Researcher: The target is the ribonuclease P protein component from Zooshikella: MRQVFPKRFRLLTSADYRCVFDQCSIRVPHKFLLMLASPSKSEQSRLGVIVSKKIAKKAVQRNRIKRLFRESYRLTHNQLPALDIVILARPGLTELENEQIFGLLRQSWQRLNKRAATQKYL

The starting nanobody, numbered sequentially along its chain, is: QVQLVESGGGLVQAGGSLRLSCAASGSIIKYAPVGWYRQAPGKQRELVAAIYSGLPPRYADSVKGRFTLSRDNAKNTVYLQMNSLKPEDTAVYYCNVMYEEEYWGQGTQVTVSS

A model of the two together, with the target as the first chain:
């Protein structure tokens, strides 16, 4: 079985996540999700996803949302700068249809790219 | 739109305590990511403490064990309890709330004398 989300594209350790939380210079809020990002040490972007039980009570709901986040990233990552990115689900996200969630993710990726370009202004 | 009003700053001797408050307009604090940042003169703004949705509070290493972040959803207010203050904690402290947009307070000065 081909690996859909290989390790090179993932935040792997608690330290990886901590670095993003502590040093995120790029924050893209939305009513139903939050993207946080910091520069990556590598030439490749990486993704971490968080869907807590407080946001989605049922495991099937959490797994659905995580899969949508990873799939959206997989389709977009070649167009992203070298960032370490965490996506956090917010209340109400699970009530949206899959296509609505993909649409909101596409908007959020565009805002991330725009803000990354602004933050790199030196 | 959303306004954030910080209070509780001031002058305090080293070893003392202060409690910063950040009151938000509207009922947006519940599960909104919230945090406190600080900026000393000539330095970059740095994270002090934050709560992200569904996660426990996080703290900068320099303040861990001394500072406590909390929120009161009924009062739509975020607090930073600062104990065992040091001169190095001297800075302007800013409240941050990420609802549908990112909001910052105007800042409150904290000065710790030796």
């Amino acid at each position: 079985m081909r690996q859909v989300f290989p390790k090179r594209f993932r935040l792997l350790t608690s330290a990886d996540y901590r670095c993003v939380f502590d040093q995120c210079s790029i924050r893209v809020p939305h009513k139903f999700l939050l993207m946080l990002a910091s520069p990556s040490k590598s030439e490749q972007s990486r993704l971490g996803v968080i869907v807590s039980k407080k946001i989605a009570k049922k495991a099937v709901q959490r797994n659905r949302i995580k899969r949508l986040f990873r799939e959206s990233y997989r389709l977009t990552h070649n167009q992203l700068p070298a960032l370490d990115i965490v996506i956090l689900a917010r209340p109400g996200l699970t009530e949206l249809e899959n296509e609505q969630i993909f649409g909101l993710l596409r908007q959020s990726w565009q805002r991330l790219n725009k803000r990354a370009a602004t933050q790199k202004y030196l | 739109q959303v306004q954030l009003v910080e209070s509780g700053g001031g002058l305090v001797q080293a070893g003392g305590s202060l409690r910063l408050s950040c009151a938000a307009s509207g009922s947006i604090i519940k599960y909104a990511p919230v945090g406190w940042y600080r900026q000393a003169p000539g330095k970059q703004r740095e994270l002090v403490a934050a709560i992200y949705s569904g996660l426990p509070p996080r703290y900068a290493d320099s303040v861990k064990g001394r500072f406590t972040l909390s929120r009161d959803n009924a009062k739509n207010t975020v607090y930073l309890q600062m104990n065992s203050l040091k001169p190095e904690d001297t800075a302007v402290y800013y409240c941050n709330v990420m609802y549908e947009e990112e909001y910052w307070g105007q800042g409150t000065q904290v000065t710790v004398s030796s």

Modeller: All structures and binding outcomes here are computed predictions, not measurements.

Researcher: How does mutating the binder's methionine 98 to phenylalanine and glutamate 101 to glutamine affect it?

Modeller: It probably underperforms the starting design, our reference, by far. In CDR3, Met98 rests against target Arg27 and Leu34, while Glu101 only grazes the target. The variant has no reliable pose, so neither mutation can be singled out.

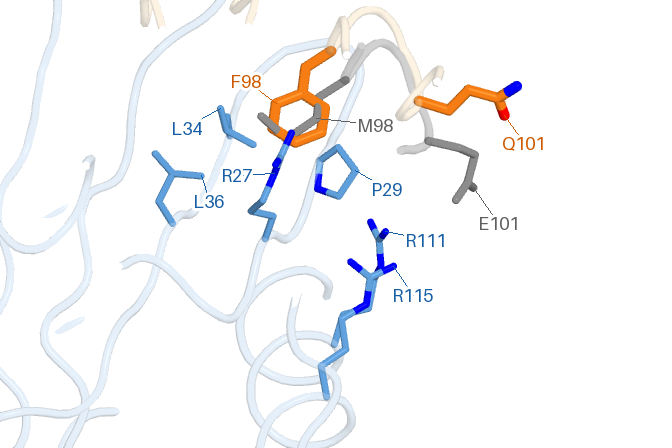
Methionine 98 to phenylalanine and glutamate 101 to glutamine, old side chains gray and new orange, with target Arg27, Pro29 and Leu34 in blue. The close-ups each come from a single predicted structure, whose polar contacts are dashed; the description keeps to bonds found in a majority of the models.

Researcher: Which way does affinity move with tyrosine 52 to glycine and leucine 55 to isoleucine, in CDR2?

Modeller: Sharply downward, in the prediction. Tyr52 contacts target Phe21, Leu34 and Leu36, and Leu55 meets target Ile50 and Leu88. No convincing pose emerges, plausibly because glycine leaves that hydrophobic patch uncovered, though isoleucine may contribute.

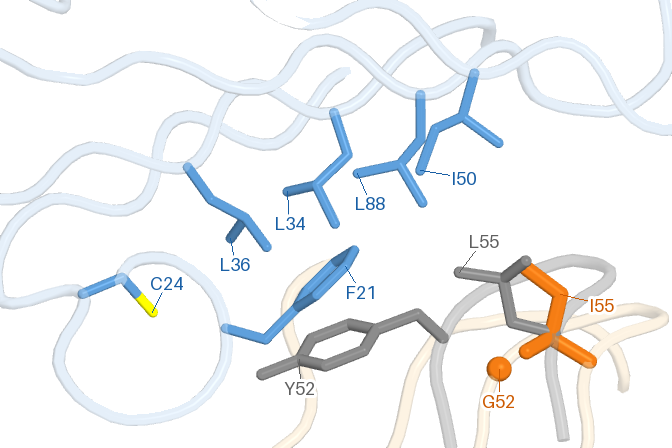
Tyrosine 52 to glycine and leucine 55 to isoleucine, overlaid on the reference pose beside target Phe21, Leu34 and Ile50.

Researcher: Where does leucine 55 to methionine with glutamate 101 to methionine land?

Modeller: Far below the reference in predicted binding. Met55 keeps target Ile50 but trades Leu88 for Phe21. Met101 loses glancing contacts with target Arg111 and Arg115, and binder Glu100 leaves target Lys31. Removing a negative charge near these basic residues may be costly.

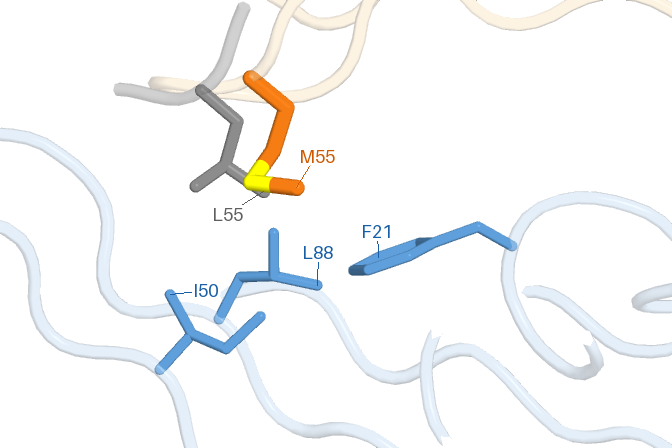
Leucine 55 to methionine, with target Phe21, Ile50 and Leu88.

Researcher: Do proline 33 to leucine and tyrosine 52 to histidine weaken the interaction?

Modeller: Yes, they are predicted to weaken it greatly. Pro33, in CDR1, lies against target Leu34 and Arg90. The variant cannot be placed confidently; smaller, more polar histidine may suit the hydrophobic patch poorly, or leucine may crowd it.

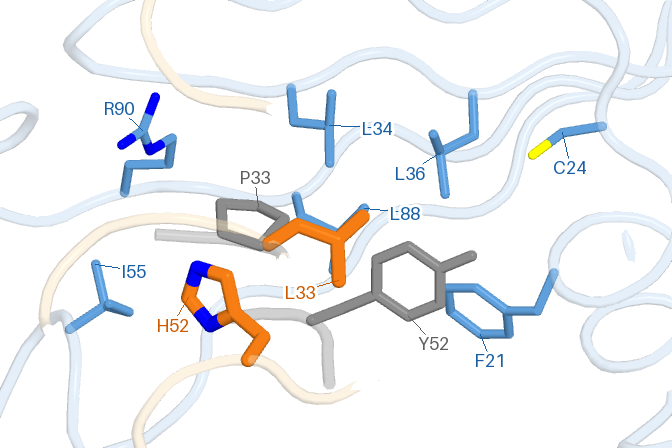
Proline 33 to leucine and tyrosine 52 to histidine, overlaid on the reference pose beside target Phe21, Leu34 and Arg90.

Researcher: True or false: tyrosine 99 to leucine would outperform the reference.

Modeller: False, the two are expected to tie. Either residue at this CDR3 position hydrogen-bonds to target Arg90 through its backbone, which suggests the ring is dispensable.

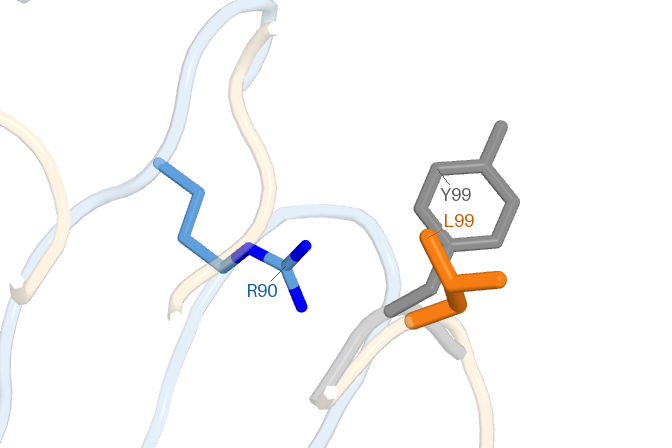
Tyrosine 99 to leucine, with target Arg90.

Researcher: Is binding stronger or weaker with glutamate 100 to aspartate?

Modeller: Neither; it is modelled as about equal. The shorter acid leaves target Lys31 and only brushes Pro29 and Arg111. Binder Arg58 gains a salt bridge to target Asp22, which may compensate.

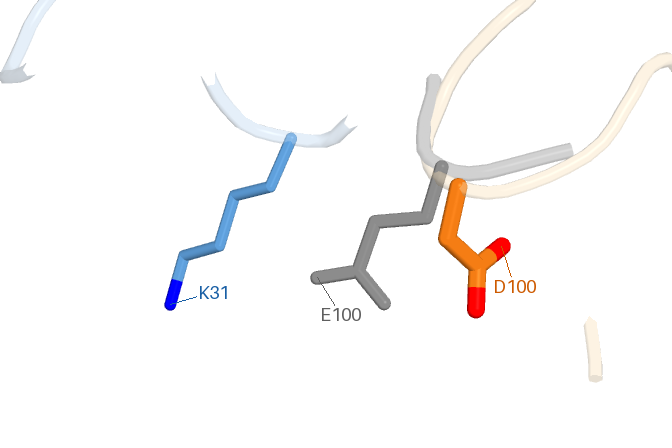
Glutamate 100 to aspartate, with target Lys31.

Researcher: How does tyrosine 52 to arginine with glycine 54 to lysine compare with the reference?

Modeller: It probably falls far short. Gly54 skims target Ser52 and Lys54, so lysine there could meet charge repulsion, while arginine would bring charge into the hydrophobic patch. Without a dependable pose, both explanations are tentative.

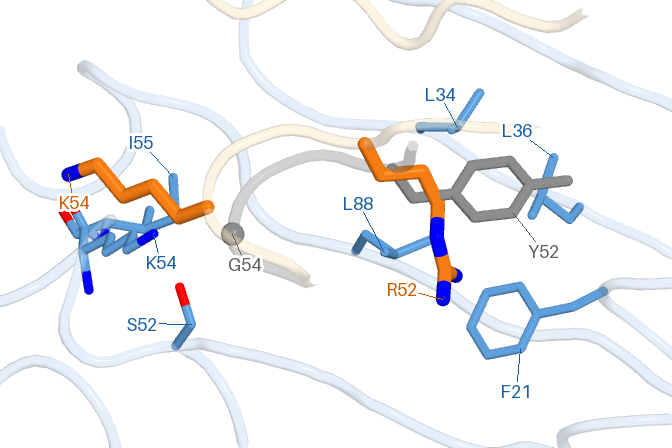
Tyrosine 52 to arginine and glycine 54 to lysine, overlaid on the reference pose beside target Phe21, Leu34 and Lys54.

Researcher: Where does affinity go with serine 53 to isoleucine and tyrosine 99 to phenylalanine?

Modeller: Downward, as computed. Ser53, in CDR2, hardly reaches the target, whereas Ile53 contacts target Ile55 and Pro91. Phe99 keeps the backbone bond. Binder Arg58 gains target Arg18 and Asp22, but binder Leu55 loses target Leu88, so the bulkier residue 53 may disturb its loop.

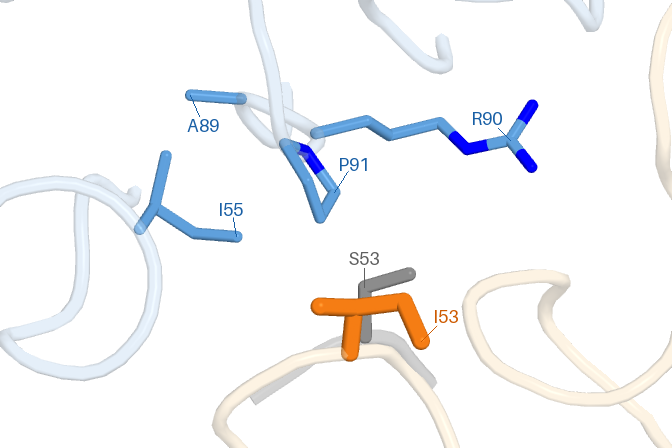
Serine 53 to isoleucine, with target Ile55 and Pro91.

Researcher: Where does tyrosine 99 to aspartate land?

Modeller: On par with the reference, by prediction. Asp99 keeps the backbone bond to target Arg90 and adds a salt bridge, while binder Tyr59 gains a backbone bond to target Arg18. These contacts don't explain the tie. The starting design remains the reference.

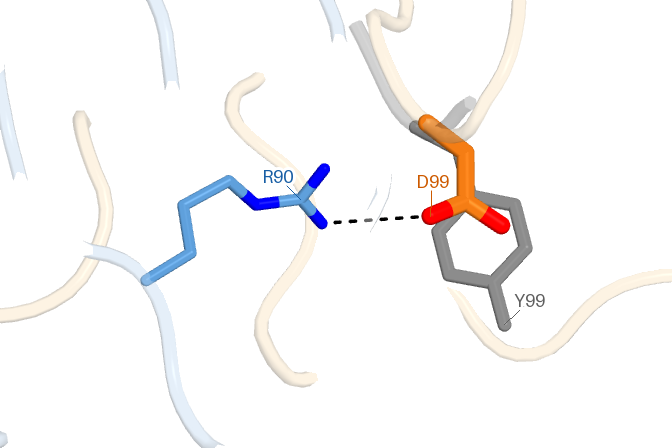
Tyrosine 99 to aspartate, with target Arg90.

Researcher: Do proline 33 to glutamate and serine 53 to valine weaken the interaction?

Modeller: No, the modelled interaction tightens, and this becomes the reference. Glu33 retains contact with target Leu34 and replaces proline's simple packing against Arg90 with a salt bridge. Val53 settles against target Pro91. Charge pairing and a compact hydrophobic contact could both help, but their shares are unknown.

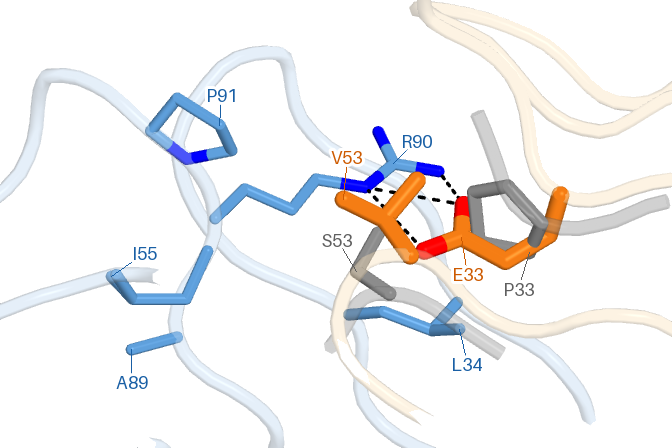
Proline 33 to glutamate and serine 53 to valine, with target Leu34, Arg90 and Pro91.

Researcher: True or false: tyrosine 52 to leucine would outperform this new reference.

Modeller: False, it is expected to underperform badly. Tyr52 now spans target Phe21, Leu34, Leu36 and Leu88; leucine reaches only Phe21 and Leu88. Hydrophobicity alone seems insufficient without the ring's breadth.

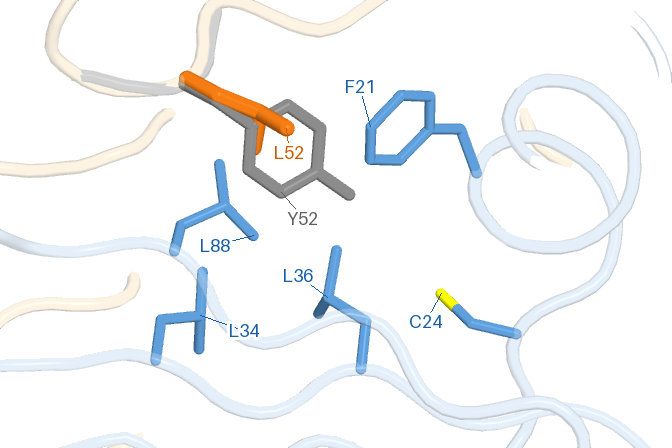
Tyrosine 52 to leucine, with target Phe21, Leu34, Leu36 and Leu88.

Researcher: Stronger or weaker with valine 53 to phenylalanine and glutamate 102 to tyrosine?

Modeller: Much weaker, the prediction says. Phe53 keeps target Pro91 and adds Ile55. In CDR3, Tyr102 lies against target Pro29, giving up glutamate's packing and salt bridge with Arg27. That loss or the bulk at 53 may be responsible, despite a new bridge from binder Glu101 to target Arg115.

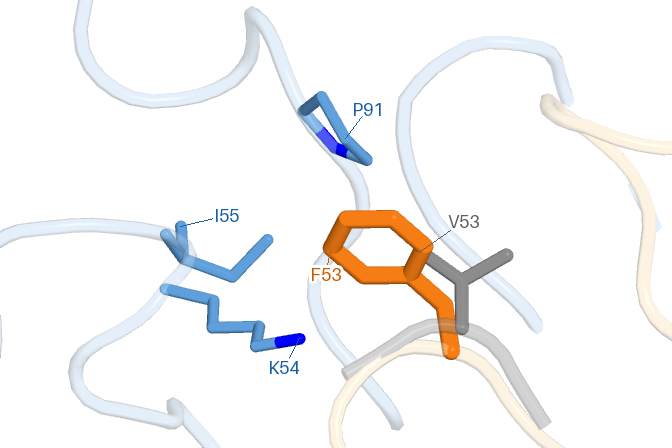
Valine 53 to phenylalanine, with target Lys54, Ile55 and Pro91.

Researcher: How does arginine 58 to tyrosine, in CDR2, affect the binder?

Modeller: It probably outperforms the reference, and replaces it. Arg58 leans on target Phe21. Tyr58 contacts target Arg18, Phe21 and Asp22, hydrogen-bonding to Asp22 and the backbone of Arg18, although binder Leu55 loses Phe21. A neutral ring with a hydroxyl appears to suit this mixed surface, and avoids a positive charge near Arg18.

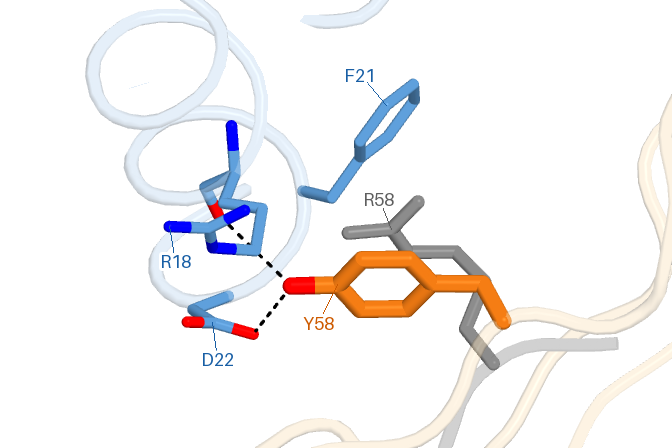
Arginine 58 to tyrosine, with target Arg18, Phe21 and Asp22.

Researcher: Which way does affinity move with glutamate 33 to tryptophan?

Modeller: Predicted affinity drops steeply. The salt bridge to target Arg90 disappears, and Trp33 takes over target Phe21 and Leu36 from binder Tyr52. Binder Val53 shifts from target Pro91 to Lys54. The large ring seems to displace useful contacts, outweighing those gained elsewhere.

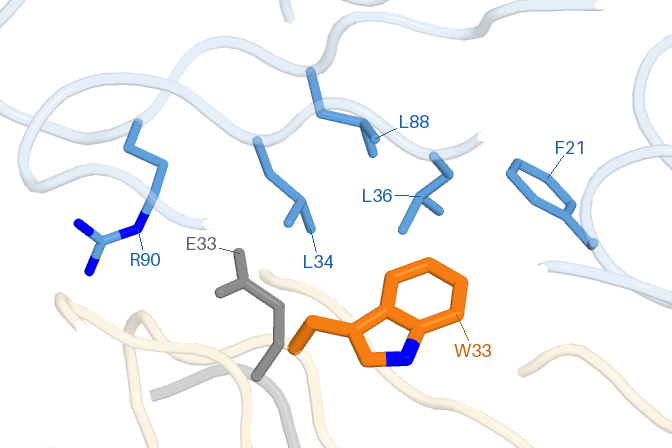
Glutamate 33 to tryptophan, with target Phe21, Leu36 and Arg90.

Researcher: Where does methionine 98 to tryptophan land?

Modeller: Far below the reference in computed binding. Met98 fits against target Arg27 and Leu34, with a backbone bond to Arg90. Tryptophan yields no trustworthy pose, like the earlier variant containing Phe98, suggesting that this site needs a slim, flexible chain.

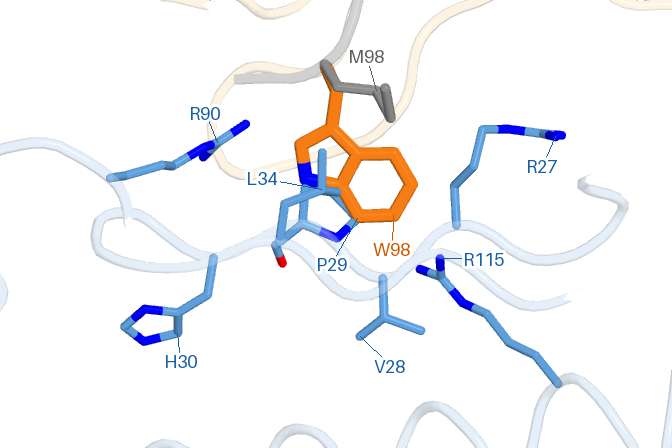
Methionine 98 to tryptophan, overlaid on the reference pose beside target Arg27, Leu34 and Arg90.

Researcher: Do leucine 55 to methionine and tyrosine 99 to aspartate weaken the interaction?

Modeller: No, it is predicted to tighten, and both are kept. Met55 still meets target Ile50, and Asp99 retains the backbone bond to target Arg90. In the binder's framework, Tyr37 gains a hydrogen bond to target Arg27, and Leu47 reaches target Asp22, perhaps through a small shift in seating. Neither mutation earns sole credit: Asp99 alone tied earlier, and Met55 fared badly alongside Met101, so context seems to matter.

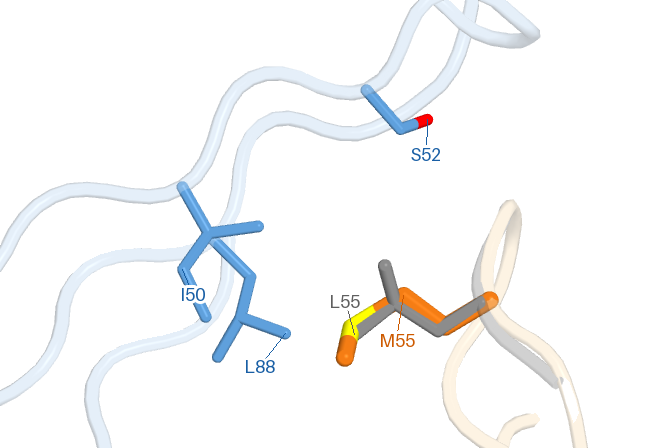
Leucine 55 to methionine, with target Ile50, Ser52 and Leu88.

Researcher: Which design is best overall?

Modeller: This last variant, carrying Glu33, Val53, Met55, Tyr58 and Asp99. Its interface is confidently modelled, and its predicted binding is far better than the start's. Its sequence is: QVQLVESGGGLVQAGGSLRLSCAASGSIIKYAEVGWYRQAPGKQRELVAAIYVGMPPYYADSVKGRFTLSRDNAKNTVYLQMNSLKPEDTAVYYCNVMDEEEYWGQGTQVTVSS

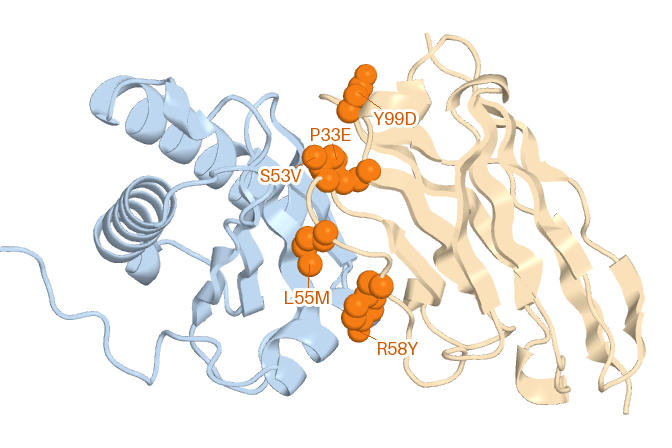
The whole final complex, target pale blue and binder pale orange, with side chains that differ from the start as orange spheres.

Researcher: What does this target want from a binder?

Modeller: The predictions favor a hydrophobic center bordered by acids that pair with the target's arginines. Binder Tyr52 covers target Phe21, Leu34, Leu36 and Leu88, while Tyr58 adds packing and hydrogen bonds along the target helix bearing Arg18 and Asp22. Flexible Met98 fits target Arg27 and Leu34, compact Val53 meets target Pro91, and Met55 meets target Ile50. Binder Glu33, Asp61 and Glu102 pair with target Arg90, Arg18 and Arg27, respectively. Position 99 bonds through its backbone and tolerates varied side chains.

They disfavor replacing Tyr52 or putting tryptophan at 33 or 98. Less certainly, since the evidence comes from paired mutations, they also disfavor side chains larger than valine at 53, positive charge at 54, and removing the acids at 101 or 102.